# Tuning an antibody Fv against a YlxP-like protein

The target was a bacterial YlxP-like protein: MKNNTCIIGSLVFEIEIPDAFSLKEKRRVLNSLKTKIKNKFNVSISEIGEKDIWNRSVLAVVTVSDSRNFVDEILQKVVNFFENFAYINILSIREEIL

The starting Fv, numbered sequentially along each chain, was: VH: QVQLQQSRAELARPGASVKMSCKASGYTFTDHVYQWVKQRPGQALEWIGYINPRYGKTKNNQKFKDKATLTADKSSSTAYMQLSSLTSDDSAVYYCARFGISDAYWGQGTTLTVSS VL: DIVLTQSPAILSVTPGDSVSLSCRASQSVDRFFHWYQQRSHESPRLLITYGTTLASGIPSRFSGNGSGTDFTLNINSVETEDFGMYFCQQQIFVPVTFGGGTKLEIK

Predicted structure:
């Protein structure tokens, strides 16, 4: 595939939701976070782990572009967004660019 | 019962530092994040920041980044806020609080007076 | 920072009147929005959580509505104990911010 660059960027967040004491409370927080991320950035986002745990979640975020710089910029902005979301604490981030 | 008991009123001189406490009871201390809020007389509430005692992690309002230092002691179930380089603008009531998704609990407040 | 603008600044009423207090956010806070009452020399008291949910122990004459940017606190038939300050709060993004308040006072 000559001249067809495909850069895939991913983030896997392990997060805590310290004050969630029901799945309903967790869903309120995660649904708002996911909706705002999808509306602000050209990404796909999904909960991929710890779905049954009220105060924990594992979230995956993926983007694609023909530009490494654009992918890097989007991933950085997504991390910043998670850091500024008041109800969550980031426990770990795993980034991959393919 | 959820309770946040704050330390007594403080009187300080300009340039000094003070450290206020907020003792939690009625629940597991490390399950929650502890907020600090400033209120000068007749004025709106200002958020200072919070501490997550499980990890010692803090977030601060940039306005207070160099003014307030937040710590916690798990063994005494107590959150602390230290205010440094005091000026008359630091005279206020300071609240500790717990802001949940569906609830909120506030301490009774600690009054700080900074005068020469 | 998300700015919360409350109106009116002062509301003078007679006990028994019904009132509405407004709070507008500079950007959407979804439903992560709370109302507090603060009487003189007291800490804030939670009235409404999550935009519309009445907090535990709060009389049913209080109600809240709205989502996103426009929120209203309603007090049906004001009682003498209701006079004081009312604040709105958002907690979706740091820094957490509060409105400037509405003073409810006796006419």
């Amino acid at each position: 595939m000559k001249n067809n660059t495909c850069i895939i960027g991913s983030l896997v967040f392990e997060i805590e939701i310290p004050d969630a004491f029901s799945l309903k409370e967790k869903r309120r927080v995660l649904n708002s976070l996911k909706t705002k991320i999808k509306n602000k950035f050209n990404v796909s986002i999904s909960e991929i782990g710890e779905k049954d745990i009220w105060n924990r979640s594992v979230l995956a975020v993926v983007t694609v572009s023909d530009s490494r710089n654009f992918v890097d910029e989007i991933l950085q902005k997504v991390v910043n967004f998670f850091e500024n979301f008041a109800y969550i604490n980031i426990l770990s981030i795993r980034e991959e660019i393919l | 019962q959820v309770q946040l008991q704050q330390s007594r009123a403080e009187l300080a001189r300009p340039g000094a530092s003070v450290k206020m406490s907020c003792k939690a009871s009625g629940y597991t201390f490390t399950d929650h994040v502890y907020q600090w809020v400033k209120q000068r007389p007749g004025q709106a509430l200002e958020w200072i920041g919070y501490i997550n005692p499980r990890y010692g992690k803090t977030k601060n309002n940039q306005k207070f980044k160099d003014k307030a230092t937040l710590t916690a002691d798990k063994s005494s179930s107590t959150a602390y806020m230290q205010l440094s380089s005091l000026t008359s603008d630091d005279s206020a009531v300071y609240y500790c609080a717990r802001f949940g998704i569906s609830d909120a609990y506030w301490g009774q407040g600690t009054t700080l007076t900074v005068s020469s | 920072d998300i700015v919360l603008t409350q109106s009116p600044a002062i509301l003078s009423v007679t006990p028994g009147d019904s009132v509405s207090l407004s709070c507008r956010a500079s950007q959407s806070v979804d439903r992560f929005f709370h109302w507090y009452q603060q009487r003189s020399h007291e800490s804030p008291r939670l009235l409404i959580t999550y935009g519309t949910t009445l907090a535990s122990g709060i009389p049913s004459r209080f109600s809240g509505n709205g989502s996103g940017t426009d929120f209203t606190l309603n007090i049906n038939s004001v009682e003498t104990e209701d006079f004081g300050m009312y604040f709105c709060q958002q907690q979706i993004f740091v820094p957490v911010t509060f409105g400037g308040g509405t003073k409810l006072e006796i006419k």

All structures and outcomes here were computed, with each design judged at its predicted interface, and none was measured.

## CDR-L1 and the heavy-chain loops

Round 1 tried VL D30T, which ranked far worse than the starting design. In CDR-L1, the aspartate had hydrogen-bonded to target S32 and formed a salt bridge with target K36, both helical residues. Threonine lacks the charge for that bridge, which may have mattered here, but the variant could not be placed reliably on the target.

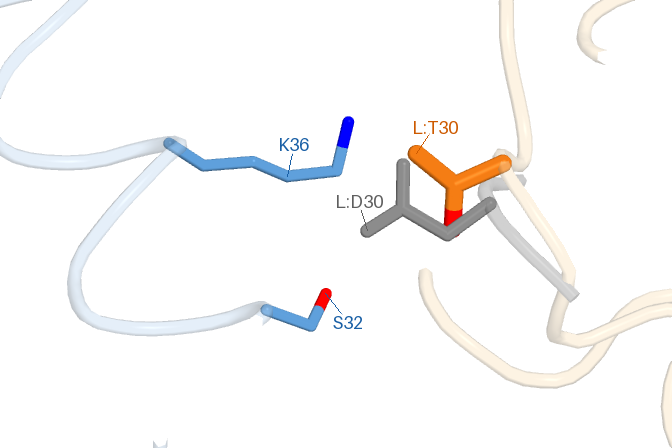
VL D30T laid onto the earlier design's pose near target S32 and K36, with the old side chain gray, the new one orange and target residues blue. These views use one predicted model apiece and draw its polar contacts as dashes; the description keeps to bonds found in a majority of the models.

In round 2, VH K59E brought a large predicted loss. This CDR-H2 lysine had hydrogen-bonded to the backbone of target E83, whereas glutamate made no lasting contact. A backbone carbonyl needs a donor, which glutamate cannot supply. VH K57 also lost its bond to the backbone of target I90, and the starting design remained the running best.

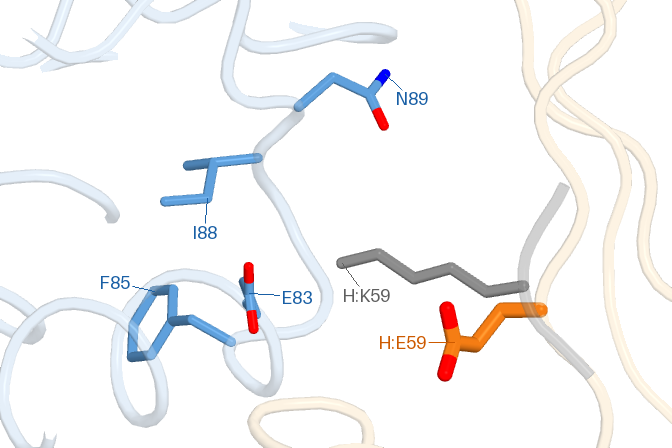
VH K59E near target E83, F85, I88 and N89.

Round 3 combined VH V33R/Y55R and was predicted to bind better, becoming the running best. In CDR-H1, VH R33 kept valine's packing against target P18 while adding a salt bridge to target D19 and a hydrogen bond to the backbone of target A86. In CDR-H2, VH R55 replaced tyrosine's packing on target E16 with a salt bridge and still lay against target L91, though close to the like charge of target R56. Both arginines found acidic partners, so either or both could explain the gain.

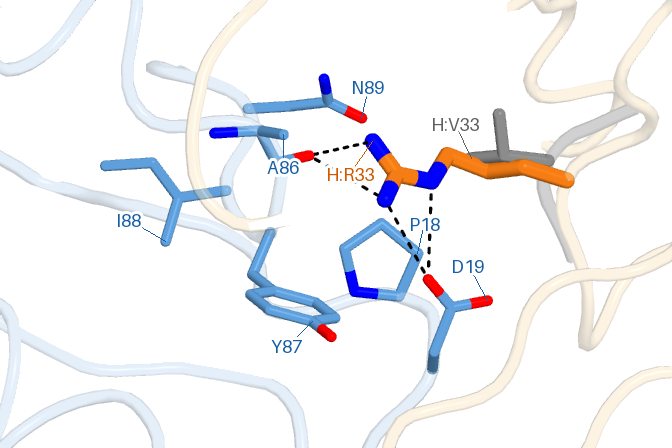
VH V33R with target P18, D19, A86 and Y87.

Round 4, VH R33A with VL Q91R, ranked far worse than the new running best. Alanine only grazed target D19, giving up the arginine's salt bridge, backbone bond and packing. In CDR-L3, VL R91 packed and hydrogen-bonded with target Y87 just as glutamine had. The contacts pointed toward the alanine, although the added VL charge could also have contributed.

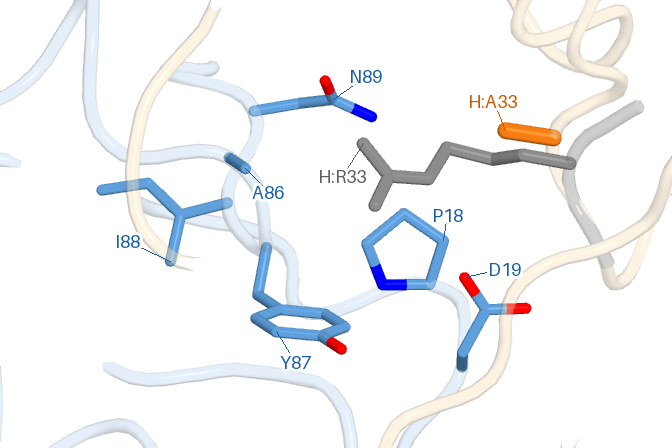
VH R33A with target P18, D19, A86 and Y87.

VL R31K, in round 5, left the ranking essentially unchanged and was not kept. Neither side chain held a steady contact with the target from this CDR-L1 position, and the swap preserved the charge.

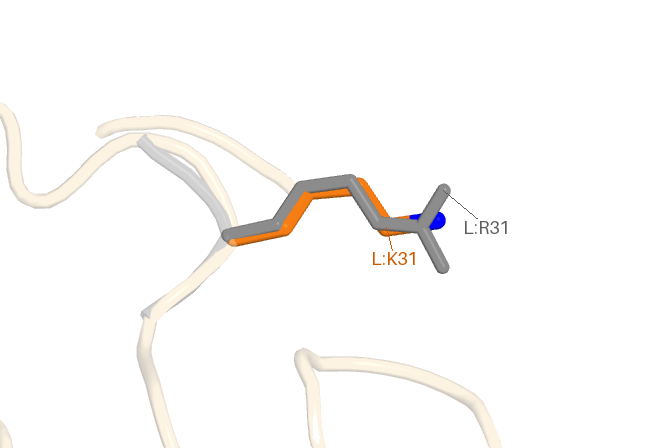
VL R31K, with no target residue close enough to be drawn.

Round 6 tested VH R33L, which was less likely to bind, by the model. Leucine still packed against target P18 but could neither pair with target D19 nor donate to the backbone of target A86. New hydrogen bonds from VH H32, Y50 and K59 did not make up the difference. This lone mutation suggested that arginine's charged tip mattered beyond simple bulk.

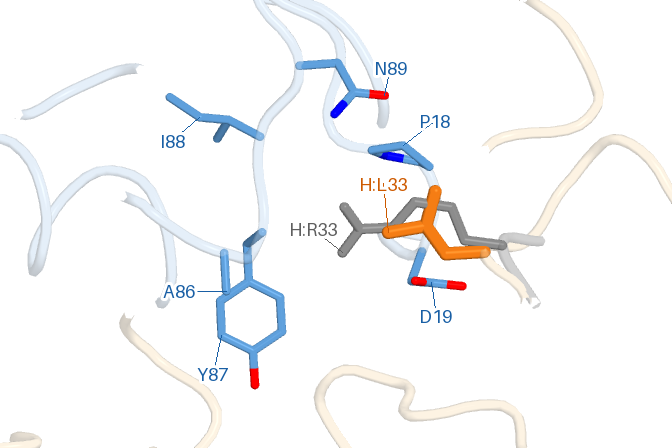
VH R33L with target P18, D19 and A86.

## The helix around target K36 and the strand contacts

With VL D30E, round 7 ranked worse. Glutamate kept both the hydrogen bond to target S32 and the salt bridge to target K36. However, VL S28 lost its backbone bond to that lysine, and VL F32 no longer packed against target V29. The longer side chain may have nudged CDR-L1 out of place.

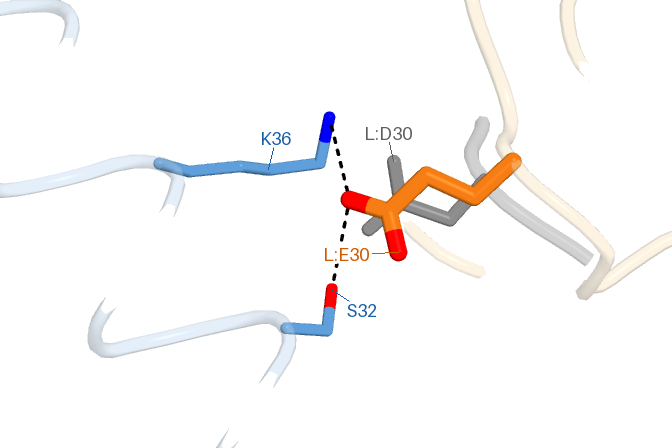
VL D30E beside target S32 and K36.

Round 8 introduced VH K57L, a predicted gain that became the running best. The CDR-H2 lysine had by then only brushed target N89, a strand residue. Leucine packed against it, and nearby VH R55 added packing on target E16. A branched hydrophobic side chain probably filled this spot better than a flexible, charged one.

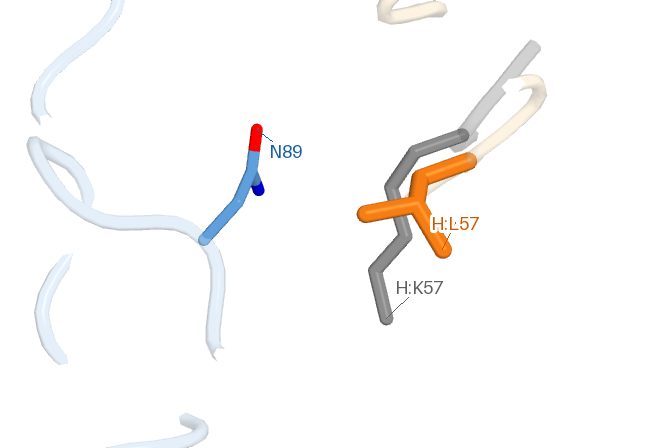
VH K57L beside target N89.

In round 9, VH D31P/R55K was predicted to bind far worse. Proline in CDR-H1 rested against target F21 as aspartate had. Lysine, despite its charge, held neither the salt bridge to target E16 nor the packing on target L91, and VH N52 lost its hydrogen bonds to target E16 and N89. Arginine's broad, flat tip may have been important, though proline's backbone constraint could share the blame.

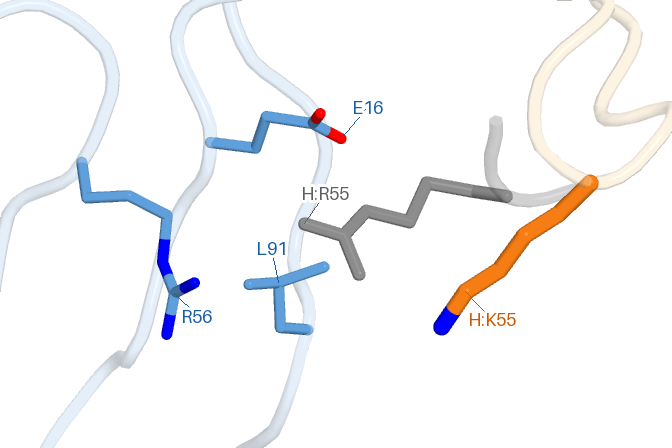
VH R55K near target E16, R56 and L91.

Round 10 paired VL D30T/F32M, ranked better and became the running best. Threonine gave up the salt bridge but kept the hydrogen bond to target S32 and packed against target S32, T35 and K36. Methionine covered the same surface as phenylalanine: target R28, V29, S32 and Y87. Target Y87 lost its hydrogen bond to VL Q91 but gained one to the VH G100 backbone, plus packing from VH R33. VH S102 also bonded to target R28.

The same threonine had ranked far worse in round 1. Flexible methionine may have let it settle against the helix, but VH had also changed since then, so the cause of the reversal remained open.

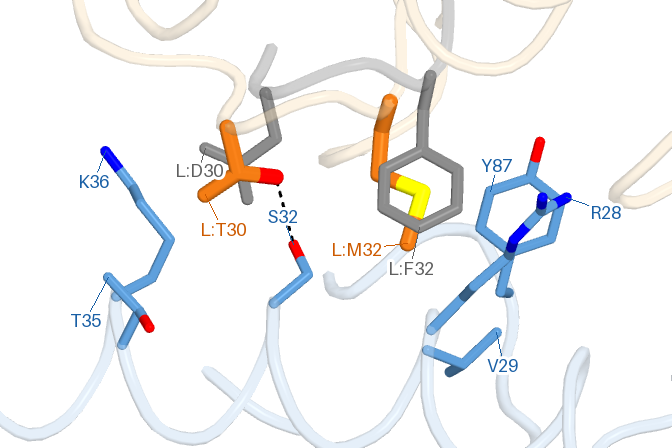
VL D30T/F32M against target R28, V29, S32, T35, K36 and Y87.

## CDR-H3 and the surrounding loops

Round 11, VH S102N with VL S28P, produced a large predicted loss. The CDR-H3 serine had hydrogen-bonded to target E25 and R28, while VL S28 had reached target K36 through its backbone. Asparagine might have crowded the former site, or proline reshaped CDR-L1, but the predicted complex was too uncertain to tell.

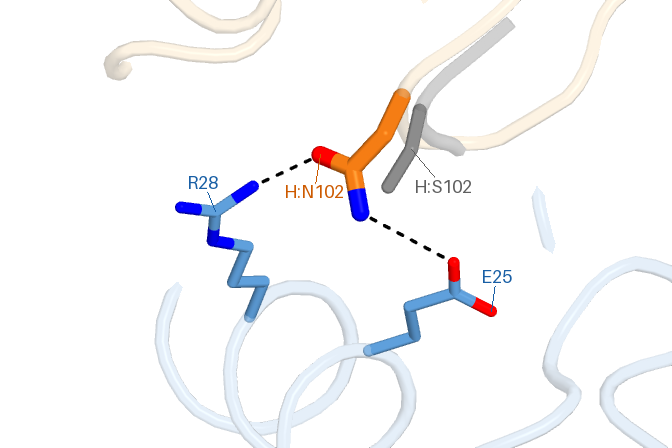
VH S102N near target E25 and R28.

VH R33H/S102K followed in round 12 and was much less likely to bind, by the model. Histidine is shorter than arginine and usually neutral, so it was an unlikely salt-bridge partner for target D19. Lysine put a long, positive side chain where serine had bonded to target R28. With no trustworthy pose, both explanations remained guesses.

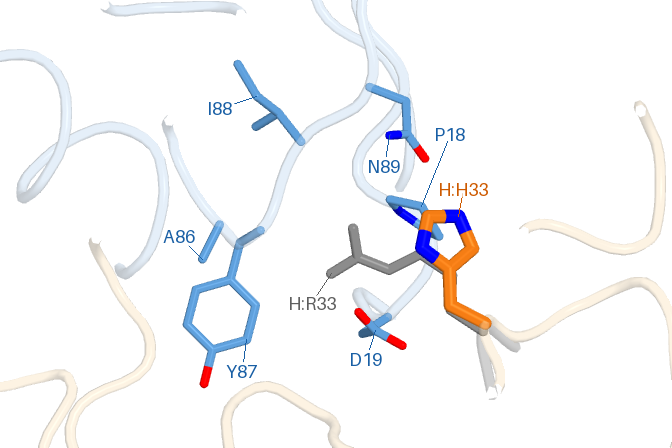
VH R33H laid onto the earlier design's pose, near target P18, D19, A86 and Y87.

In round 13, VL S28R/Y50L ranked far worse. Arginine kept the backbone bond to target K36, and the CDR-L2 leucine packed against target R28 as tyrosine had. The losses appeared elsewhere: VH R33 and G100 let go of target Y87, and VH S102 lost its bond to target R28. The contacts did not reveal which mutation was responsible.

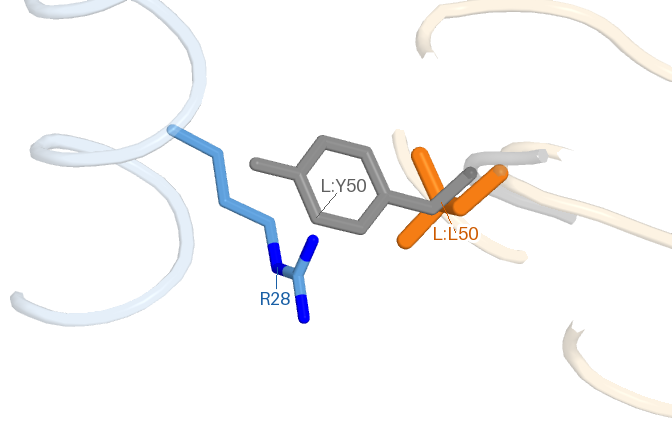
VL Y50L beside target R28.

Round 14 tried VH L57I, with no clear predicted change, so leucine stayed. Isoleucine packed against target N89 too, suggesting that the exact branching mattered little.

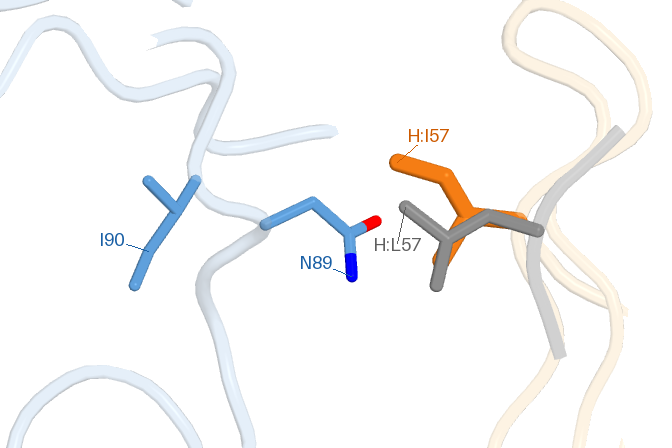
VH L57I near target N89 and I90.

VL I92L, in round 15, ranked about level with the running best and was not adopted. Both CDR-L3 side chains packed against target K36 and F85, and the backbone-to-backbone bond with target A86 survived. VL T30 stopped packing on target K36, at no evident cost.

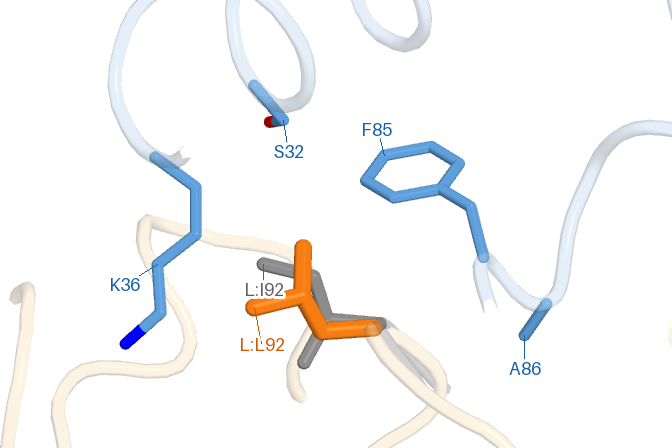
VL I92L with target K36, F85 and A86.

Round 16 combined VH R55S with VL Q27K and was predicted to bind much worse. Short, neutral serine lost the arginine's hold on target E16 and L91. In CDR-L1, glutamine had hydrogen-bonded to target K36, whereas lysine, perhaps repelled by the like charge, made no stable contact. Either loss could have driven the result.

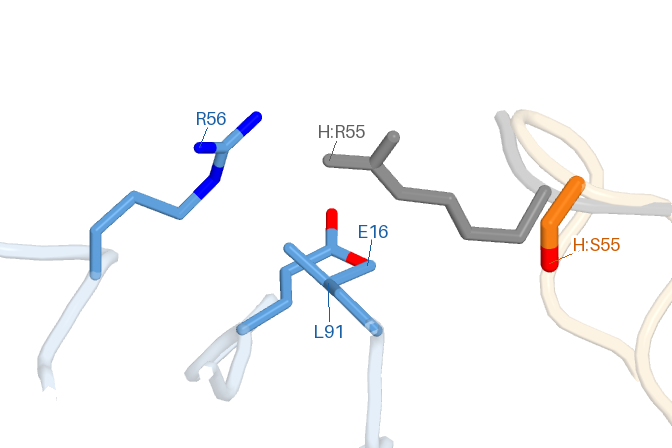
VH R55S near target E16, R56 and L91.

In round 17, VH I101T with VL F93V gave a large predicted loss. The CDR-H3 isoleucine had nestled among target D19, A20, E25, V29 and Y87, and threonine kept only Y87. The CDR-L3 phenylalanine had spanned target K36, F81, N84 and F85, and valine reached only F81. Both mutations shrank hydrophobic contacts, a plausible cause that could not be divided between them.

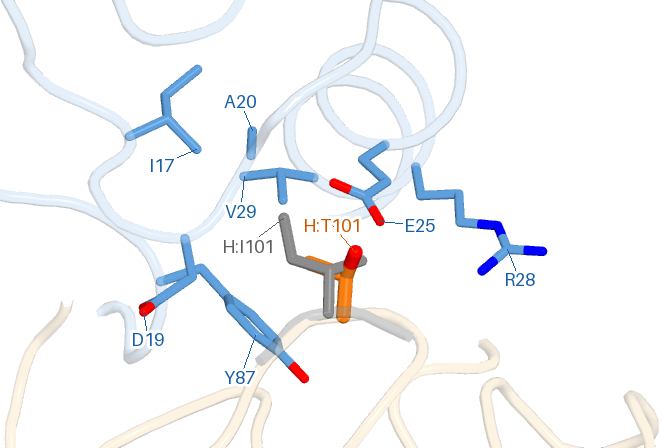
VH I101T among target D19, A20, E25, V29 and Y87.

Round 18, VH I101V with VL T53W, ranked about the same as the running best and was not kept. Valine retained all of isoleucine's partners. Tryptophan in CDR-L2 packed against target R28, which threonine had only skimmed, while VH G100 lost its bond to target Y87. Valine is close to threonine in shape, hinting that nonpolar character mattered at VH 101, though the accompanying mutations differed.

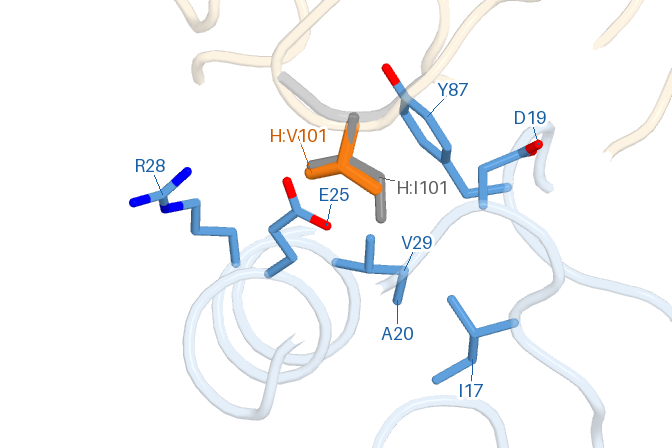
VH I101V among target D19, A20, E25, V29 and Y87.

## The interface as a whole

The best design overall came from round 10 and carried VH V33R/Y55R/K57L and VL D30T/F32M. It ranked far better than the start, and its interface was predicted with confidence.

Its sequence was: VH: QVQLQQSRAELARPGASVKMSCKASGYTFTDHRYQWVKQRPGQALEWIGYINPRRGLTKNNQKFKDKATLTADKSSSTAYMQLSSLTSDDSAVYYCARFGISDAYWGQGTTLTVSS VL: DIVLTQSPAILSVTPGDSVSLSCRASQSVTRMFHWYQQRSHESPRLLITYGTTLASGIPSRFSGNGSGTDFTLNINSVETEDFGMYFCQQQIFVPVTFGGGTKLEIK

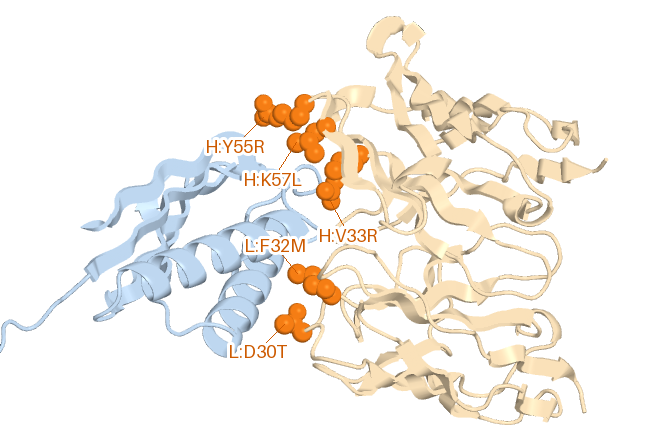
The final complex, with the target pale blue, the binder pale orange and side chains that differ from the start as orange spheres.

The predictions favored positive side chains facing the target's acidic residues. The clearest case was arginine at VH 33, reaching target D19 and the backbone of target A86. Arginine at VH 55, facing target E16, was also favored, though it was only ever changed alongside another mutation. VH 59 appeared to need a donor such as lysine for the backbone of target E83, while VH 57 suited leucine or isoleucine against target N89.

Around target V29 and Y87, the better-ranked designs had isoleucine or valine at VH 101 and small, hydrogen-bonding serine beside it at VH 102. Against the helix, the model preferred VL T30 and M32 together. Near target F81 and F85, it accepted isoleucine or leucine at VL 92, and the best design kept phenylalanine at VL 93.

The predictions argued against glutamate at VH 59 or VL 30, against stripping the charged tip from VH 33, and against assuming that lysine can replace an arginine engaged with the target. With less certainty, they also disfavored enlarging VH 102, adding positive charge near target K36, and trading the hydrophobic side chains at VH 101 and VL 93 for polar or much smaller ones.